A nanobody against an antibiotic biosynthesis monooxygenase

The chemical problem at this site is that greasy and polar groups lie side by side. Aromatic and aliphatic side chains share the surface with acids, histidines and backbone groups, so a binder has to cover the first kind without stranding the second away from water. Our target is an antibiotic biosynthesis monooxygenase from Sphingomonadaceae, possibly a single domain of it, and our binder is a nanobody. Every structure and outcome here comes from prediction, and none has been measured.

Here is the target: MISLMSVHTVAPGREEEYVAIQRMLWAKTWELEPETVRYEHYRATKPGQFVSILTFKDLAAFLEHQIADYHDDVAWDGLFIEHELQWIDPIPGAHTLAQSEIPPLPADIDEKRKVYADMLPSERPQWWGPILAHKEALA

And here is the starting nanobody: EVKLVESGGGLVQPGGSLRLSCAASGSTLIPFLMGWYRQTPGKQRDLVADISKGGSITYGDSVKGRFTISRDNTKNTVYLQMNSLKPEDTAVYYCYGRYSADMFYWGQGTQVTVSS

Numbering runs sequentially along each chain, with no antibody scheme. In the starting model, the nanobody's CDR1 loop lies near the target's Asp72 and Glu111, while CDR2 and nearby framework meet the target loop from Trp76 to Phe80. CDR3 reaches both strands and helices. Each round mutates the best design so far, which we call the incumbent.

Round 1. Under Met103Leu, interaction with the target is predicted to be favoured. Methionine at this CDR3 position lies against the target's Phe62, Gln66, Leu85, Tyr116, Met119 and Leu120, a largely hydrophobic cluster. Leucine gives up Leu85 and Leu120 but keeps the rest, and the binder gains hydrogen bonds from Ser56 to the target's Asp77 and from Asp102 to its Gln66. A less flexible hydrophobic side chain may settle here at lower cost. We carry Leu103 forward.

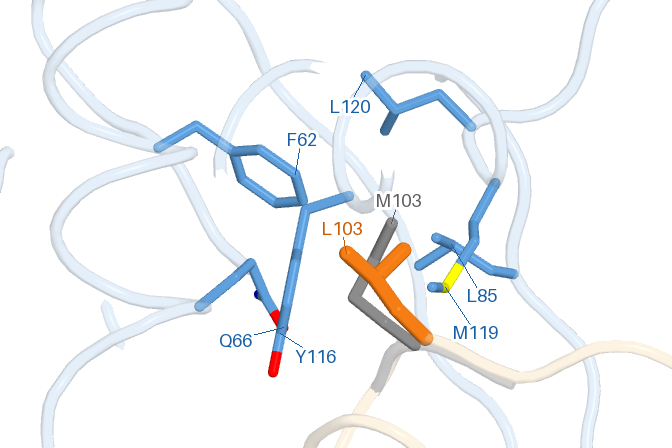
Met103Leu beside the target's Phe62, Gln66, Tyr116 and Met119, with the old side chain in gray, the new one in orange and target residues in blue. The close-ups each come from a single predicted structure, whose polar contacts are dashed; the text counts only contacts that most of the models share.

Round 2. Relative to the incumbent, Phe32Val, Asp50Ser and Tyr99Phe together make a poorer predicted binder. In CDR1, Phe32 covers the target's His71, Asp72 and Trp76, whereas valine reaches only Asp72. In CDR2, Ser50 removes a like-charge encounter with the target's Asp77, but also loses a hydrogen bond to the backbone of its Gly78. Phe99, in CDR3, stays on the target's Tyr116 and leaves Met119. The pose shifts, we cannot apportion the blame, and we keep none of these mutations.

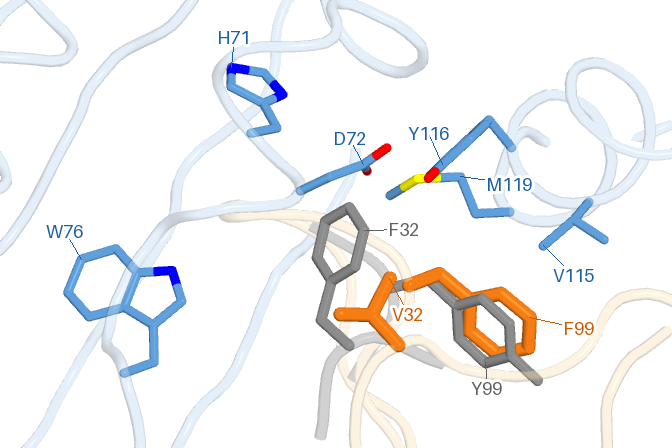
Tyr99Phe and Phe32Val, with the target's His71, Asp72, Trp76, Tyr116 and Met119.

Round 3. The Ala101Ser and Leu103Asn form is predicted to grip the target far less tightly. In the incumbent's CDR3, Ala101 rests on the target's Trp76 and hydrogen-bonds through its backbone to His8, while Leu103 occupies the hydrophobic cluster. The mutant cannot be placed reliably, so we have no new contacts to read. Polar groups in these greasy surroundings plausibly shed water for little return, though either mutation could be responsible. The incumbent stays.

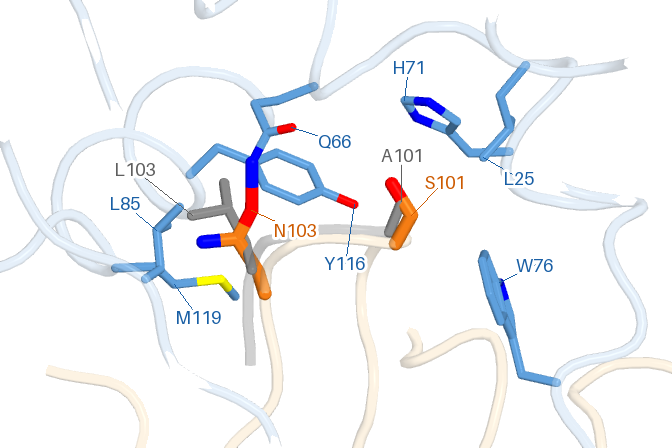
Leu103Asn and Ala101Ser, with the target's Gln66, Trp76, Leu85, Tyr116 and Met119.

Round 4. Under Leu103Tyr, we expect interaction with the target to be strongly disfavoured. Leucine's contacts with the target's Phe62, Gln66, Tyr116 and Met119 give way to a model with no dependable binding position. Tyrosine brings both a bulky ring and a hydroxyl that needs a partner, and either might be hard to accommodate in this design. We keep leucine.

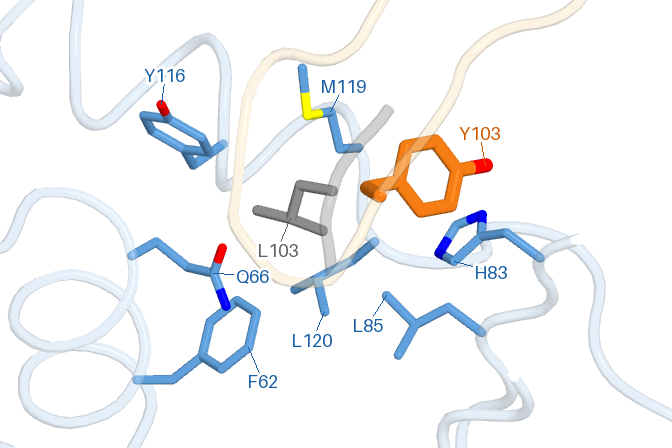
Leu103Tyr among the target's Phe62, Gln66, Leu85, Tyr116, Met119 and Leu120.

Round 5. Relative to the incumbent, Tyr105Thr makes a better predicted binder. Tyrosine, at the end of CDR3, leans on the target's Met119, while threonine makes no lasting contact with the target. The contacts do not explain the gain, although they suggest that this bit of packing is dispensable. Thr105 joins Leu103 in the incumbent.

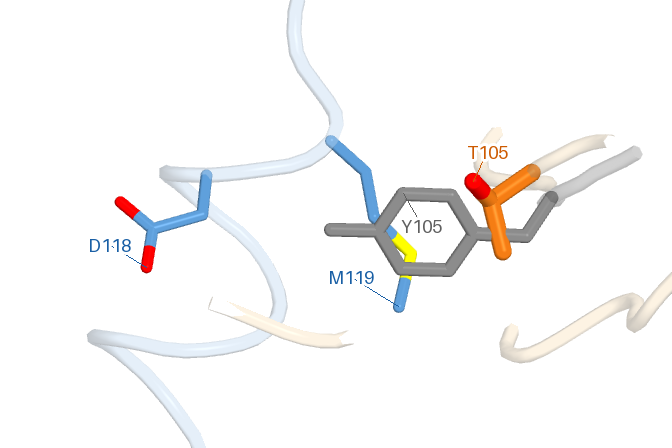
Tyr105Thr near the target's Asp118 and Met119.

Round 6. The Leu103Phe form grips the target much less tightly in the prediction. Phenylalanine keeps leucine's partners and extends to the target's Leu85 and Leu120, which sounds attractive. But the binder's Ser100 comes away from the target's Gln66, and its Asp102 loses a hydrogen bond to Ser6. Perhaps this version of CDR3 can house the ring only by disturbing its neighbours. The incumbent is unchanged.

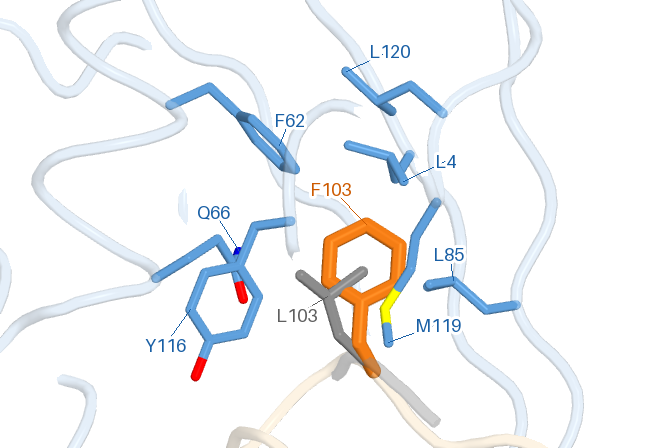
Leu103Phe with the target's Phe62, Gln66, Leu85, Tyr116, Met119 and Leu120.

Round 7. Under Leu29Thr and Asp102Arg, predicted interaction with the target is disfavoured. Leu29, in CDR1, lies against Lys112 and Val115 on a target helix, and the smaller threonine only grazes them. Asp102 hydrogen-bonds to the target's Ser6 and Gln66. Arginine keeps Ser6 and reaches Gln22, Ser52, His8 and Leu54, but abandons Gln66. The cost could lie in weaker CDR1 packing or in tucking a long, charged side chain against the strands. We discard both.

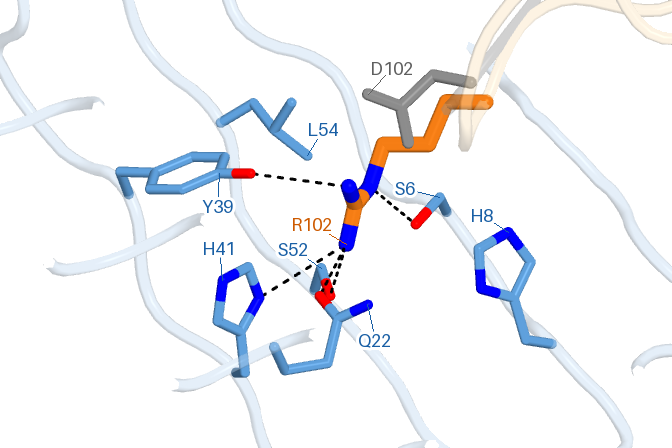
Asp102Arg with the target's Ser6, His8, Gln22, Ser52 and Leu54.

Round 8. Relative to the incumbent, Arg98Met with Leu103Phe makes a better predicted binder. In CDR3, Arg98 touches the target's Phe80 and hydrogen-bonds to its His83. Methionine trades His83 for packing on Trp76 and retains Phe80, so an uncharged chain now meets these aromatic rings. Phe103 again spans the cluster, and the binder's Asp102 gains a backbone hydrogen bond to the target's His83. This design differs from that of round 6 only by Met98, so that mutation turns the outcome around when Phe103 is present. We do not know how it would fare with leucine, and we carry the pair forward.

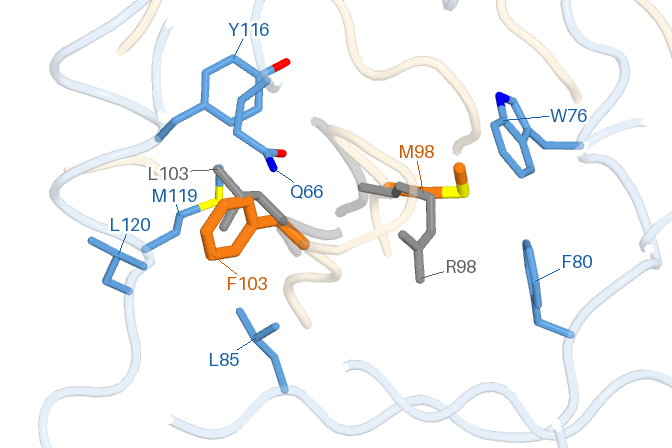
Leu103Phe and Arg98Met, with the target's Trp76, Phe80, Leu85, Tyr116, Met119 and Leu120.

Round 9. The Tyr99Phe form is expected to grip the target about as tightly as the incumbent. Packing on the target's Tyr116 drops away, but contact with its Met119 remains, as does the hydrogen bond to Tyr116. That bond uses the binder's backbone, which may be why the hydroxyl matters so little. It also hints that the trouble in round 2 lay with the other mutations. Tyr99 stays in the incumbent.

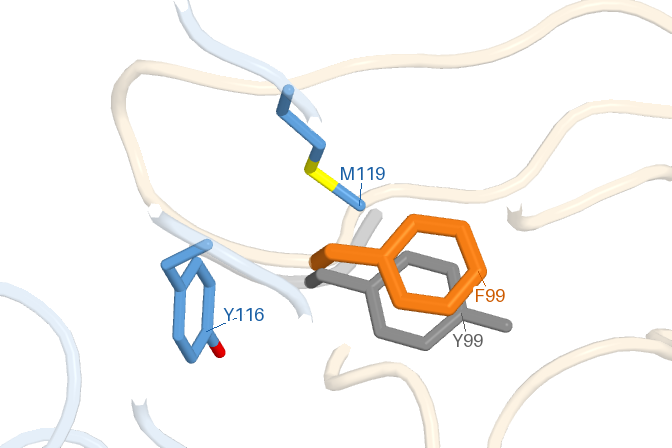
Tyr99Phe beside the target's Tyr116 and Met119.

Round 10. Under Phe103Lys, interaction with the target is predicted to be heavily disfavoured. The pose changes, and lysine leaves the target's Phe62, Leu85, Met119 and Leu120. It instead forms a salt bridge with Asp72 and hydrogen bonds to the backbone of Gln66 and Ala68. We can infer that the charge seeks polar partners, and that these do not repay the lost hydrophobic packing. We keep Phe103.

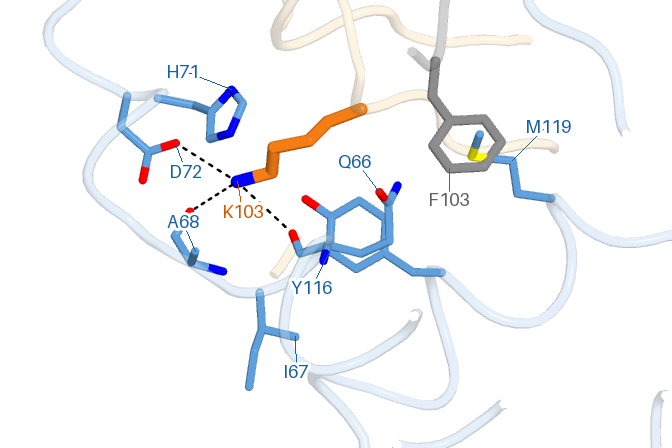
Phe103Lys with the target's Gln66, Ala68, His71, Asp72, Tyr116 and Met119.

Round 11. Relative to the incumbent, Phe32Lys, Tyr99Phe and Thr105Tyr together make a better predicted binder. Phe32 merely rests against the target's His71 and Asp72, whereas lysine keeps His71 and forms a salt bridge with Asp72. Phe99 behaves as in round 9, and the restored Tyr105 returns to the target's Met119. The salt bridge is a tempting explanation, since Phe99 alone is neutral and tyrosine loses to threonine in round 5, but Lys32 is not tested on its own. All three go forward.

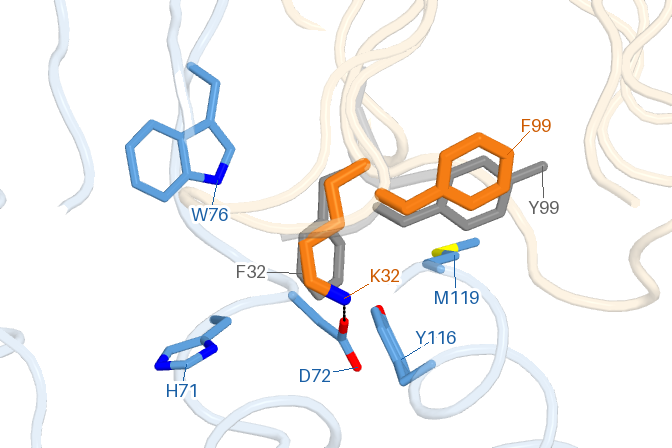
Phe32Lys and Tyr99Phe, with the target's His71, Asp72, Trp76, Tyr116 and Met119.

Round 12. The Tyr96His form grips the target less tightly, according to the prediction. Neither residue at this position, at the base of CDR3, holds a steady contact with the target. Elsewhere, the binder's Lys53 loses a salt bridge to the target's Asp72. Tyrosine may help support the loop, but the contacts offer no direct explanation. We retain Tyr96.

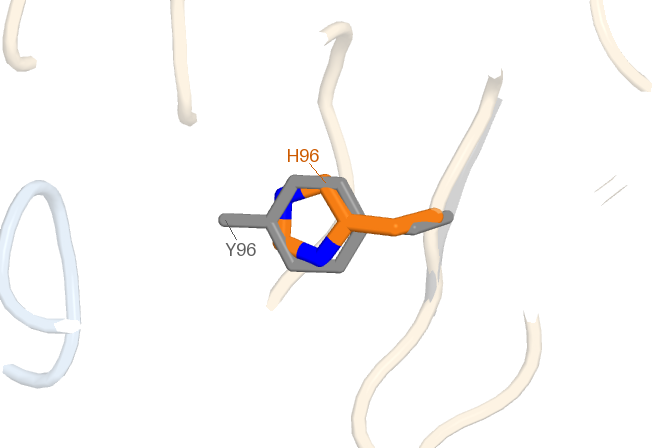
Tyr96His, with no target residue close enough to be drawn.

Round 13. Under Phe104Asn, modelled interaction with the target is favoured. This CDR3 phenylalanine touches the target's His8, Phe80 and His83, and asparagine keeps only His83. Meanwhile the binder's Tyr37 gains packing on Phe80, its Gln44 meets Ile81, and its Thr28 hydrogen-bonds to Glu111. The binder's Lys53 salt bridge and Ser56 hydrogen bond are lost, so neither appears essential. Removing the ring may let the framework settle against the target. Asn104 enters the incumbent.

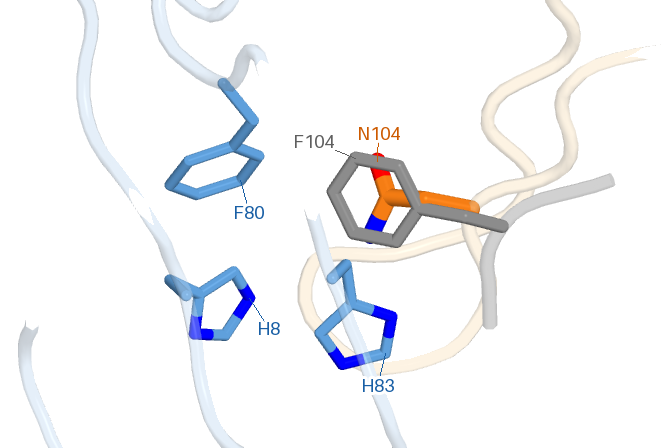
Phe104Asn beside the target's His8, Phe80 and His83.

Round 14. Relative to the incumbent, Asp102Thr with Tyr105Ile makes a far poorer predicted binder. Thr102 keeps a hydrogen bond to the target's Gln66 and adds contacts with Phe62, His83 and Leu85, but loses the bond to Ser6. Ile105 touches the target's Met119, as tyrosine does. In the framework, Tyr37 and Trp106 lose their packing on the target's Phe80, and Trp106 also leaves Glu82. Either mutation might unsettle CDR3 and the framework beside it, and we keep neither.

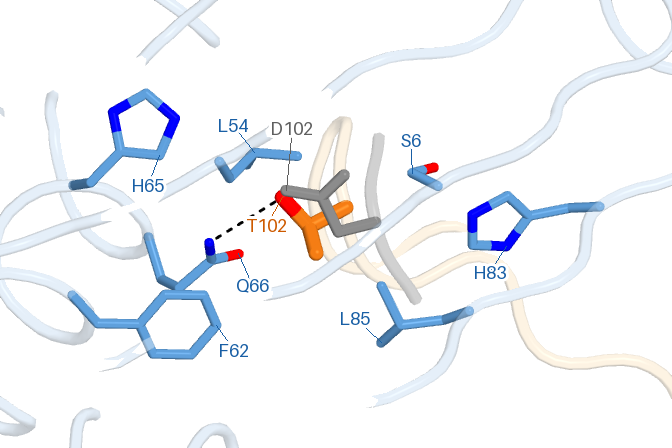
Asp102Thr with the target's Ser6, Phe62, Gln66, His83 and Leu85.

Round 15. The Phe99Trp form is computed to grip the target about as tightly as the incumbent. Tryptophan, like phenylalanine, lies against the target's Tyr116 and Met119 and preserves the backbone hydrogen bond to Tyr116. The larger ring finds no new partner, which suggests that any of the aromatic residues tried can do this job. Phe99 stays.

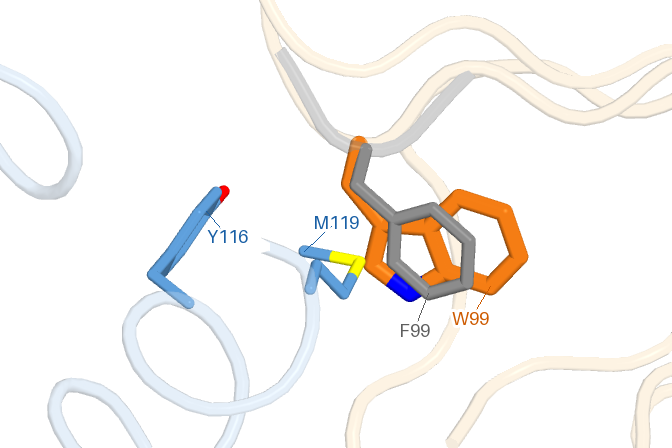
Phe99Trp beside the target's Tyr116 and Met119.

The best design overall is therefore the one from round 13, carrying Phe32Lys, Arg98Met, Tyr99Phe, Met103Phe and Phe104Asn, with Tyr105 back as it began. It is predicted to bind far better than the starting nanobody, and its interface is modelled with confidence.

Here is its sequence: EVKLVESGGGLVQPGGSLRLSCAASGSTLIPKLMGWYRQTPGKQRDLVADISKGGSITYGDSVKGRFTISRDNTKNTVYLQMNSLKPEDTAVYYCYGMFSADFNYWGQGTQVTVSS

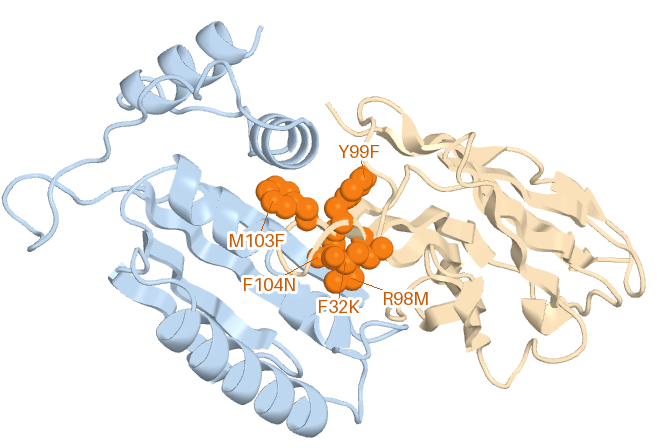
The whole final complex, with the target in pale blue, the binder in pale orange and the side chains that differ from the start as orange spheres.

So what does this target want? The predictions favour a hydrophobic side chain at binder position 103, facing the target's Phe62, Tyr116 and Met119. Leucine serves, and phenylalanine does when Met98 lies against the target's Trp76. They favour an aromatic residue at 99, with little preference among those tried, and asparagine over phenylalanine at 104, with the framework's Tyr37 and Trp106 covering the target's Phe80. Among the polar contacts, the best model pairs Lys32 with the target's Asp72 and Asp102 with its Ser6 and Gln66, though neither is tested in isolation. The preference at 105 is unsettled.

The predictions argue against lysine or tyrosine at 103, phenylalanine there alongside Arg98, and histidine at 96. More tentatively, because these come from combined mutations, they discourage asparagine at 103, serine at 101, shrinking Leu29, and replacing Asp50 or Asp102. Above all, they favour side chains that suit both the target and their neighbours in CDR3, even when a larger one would touch more of the surface.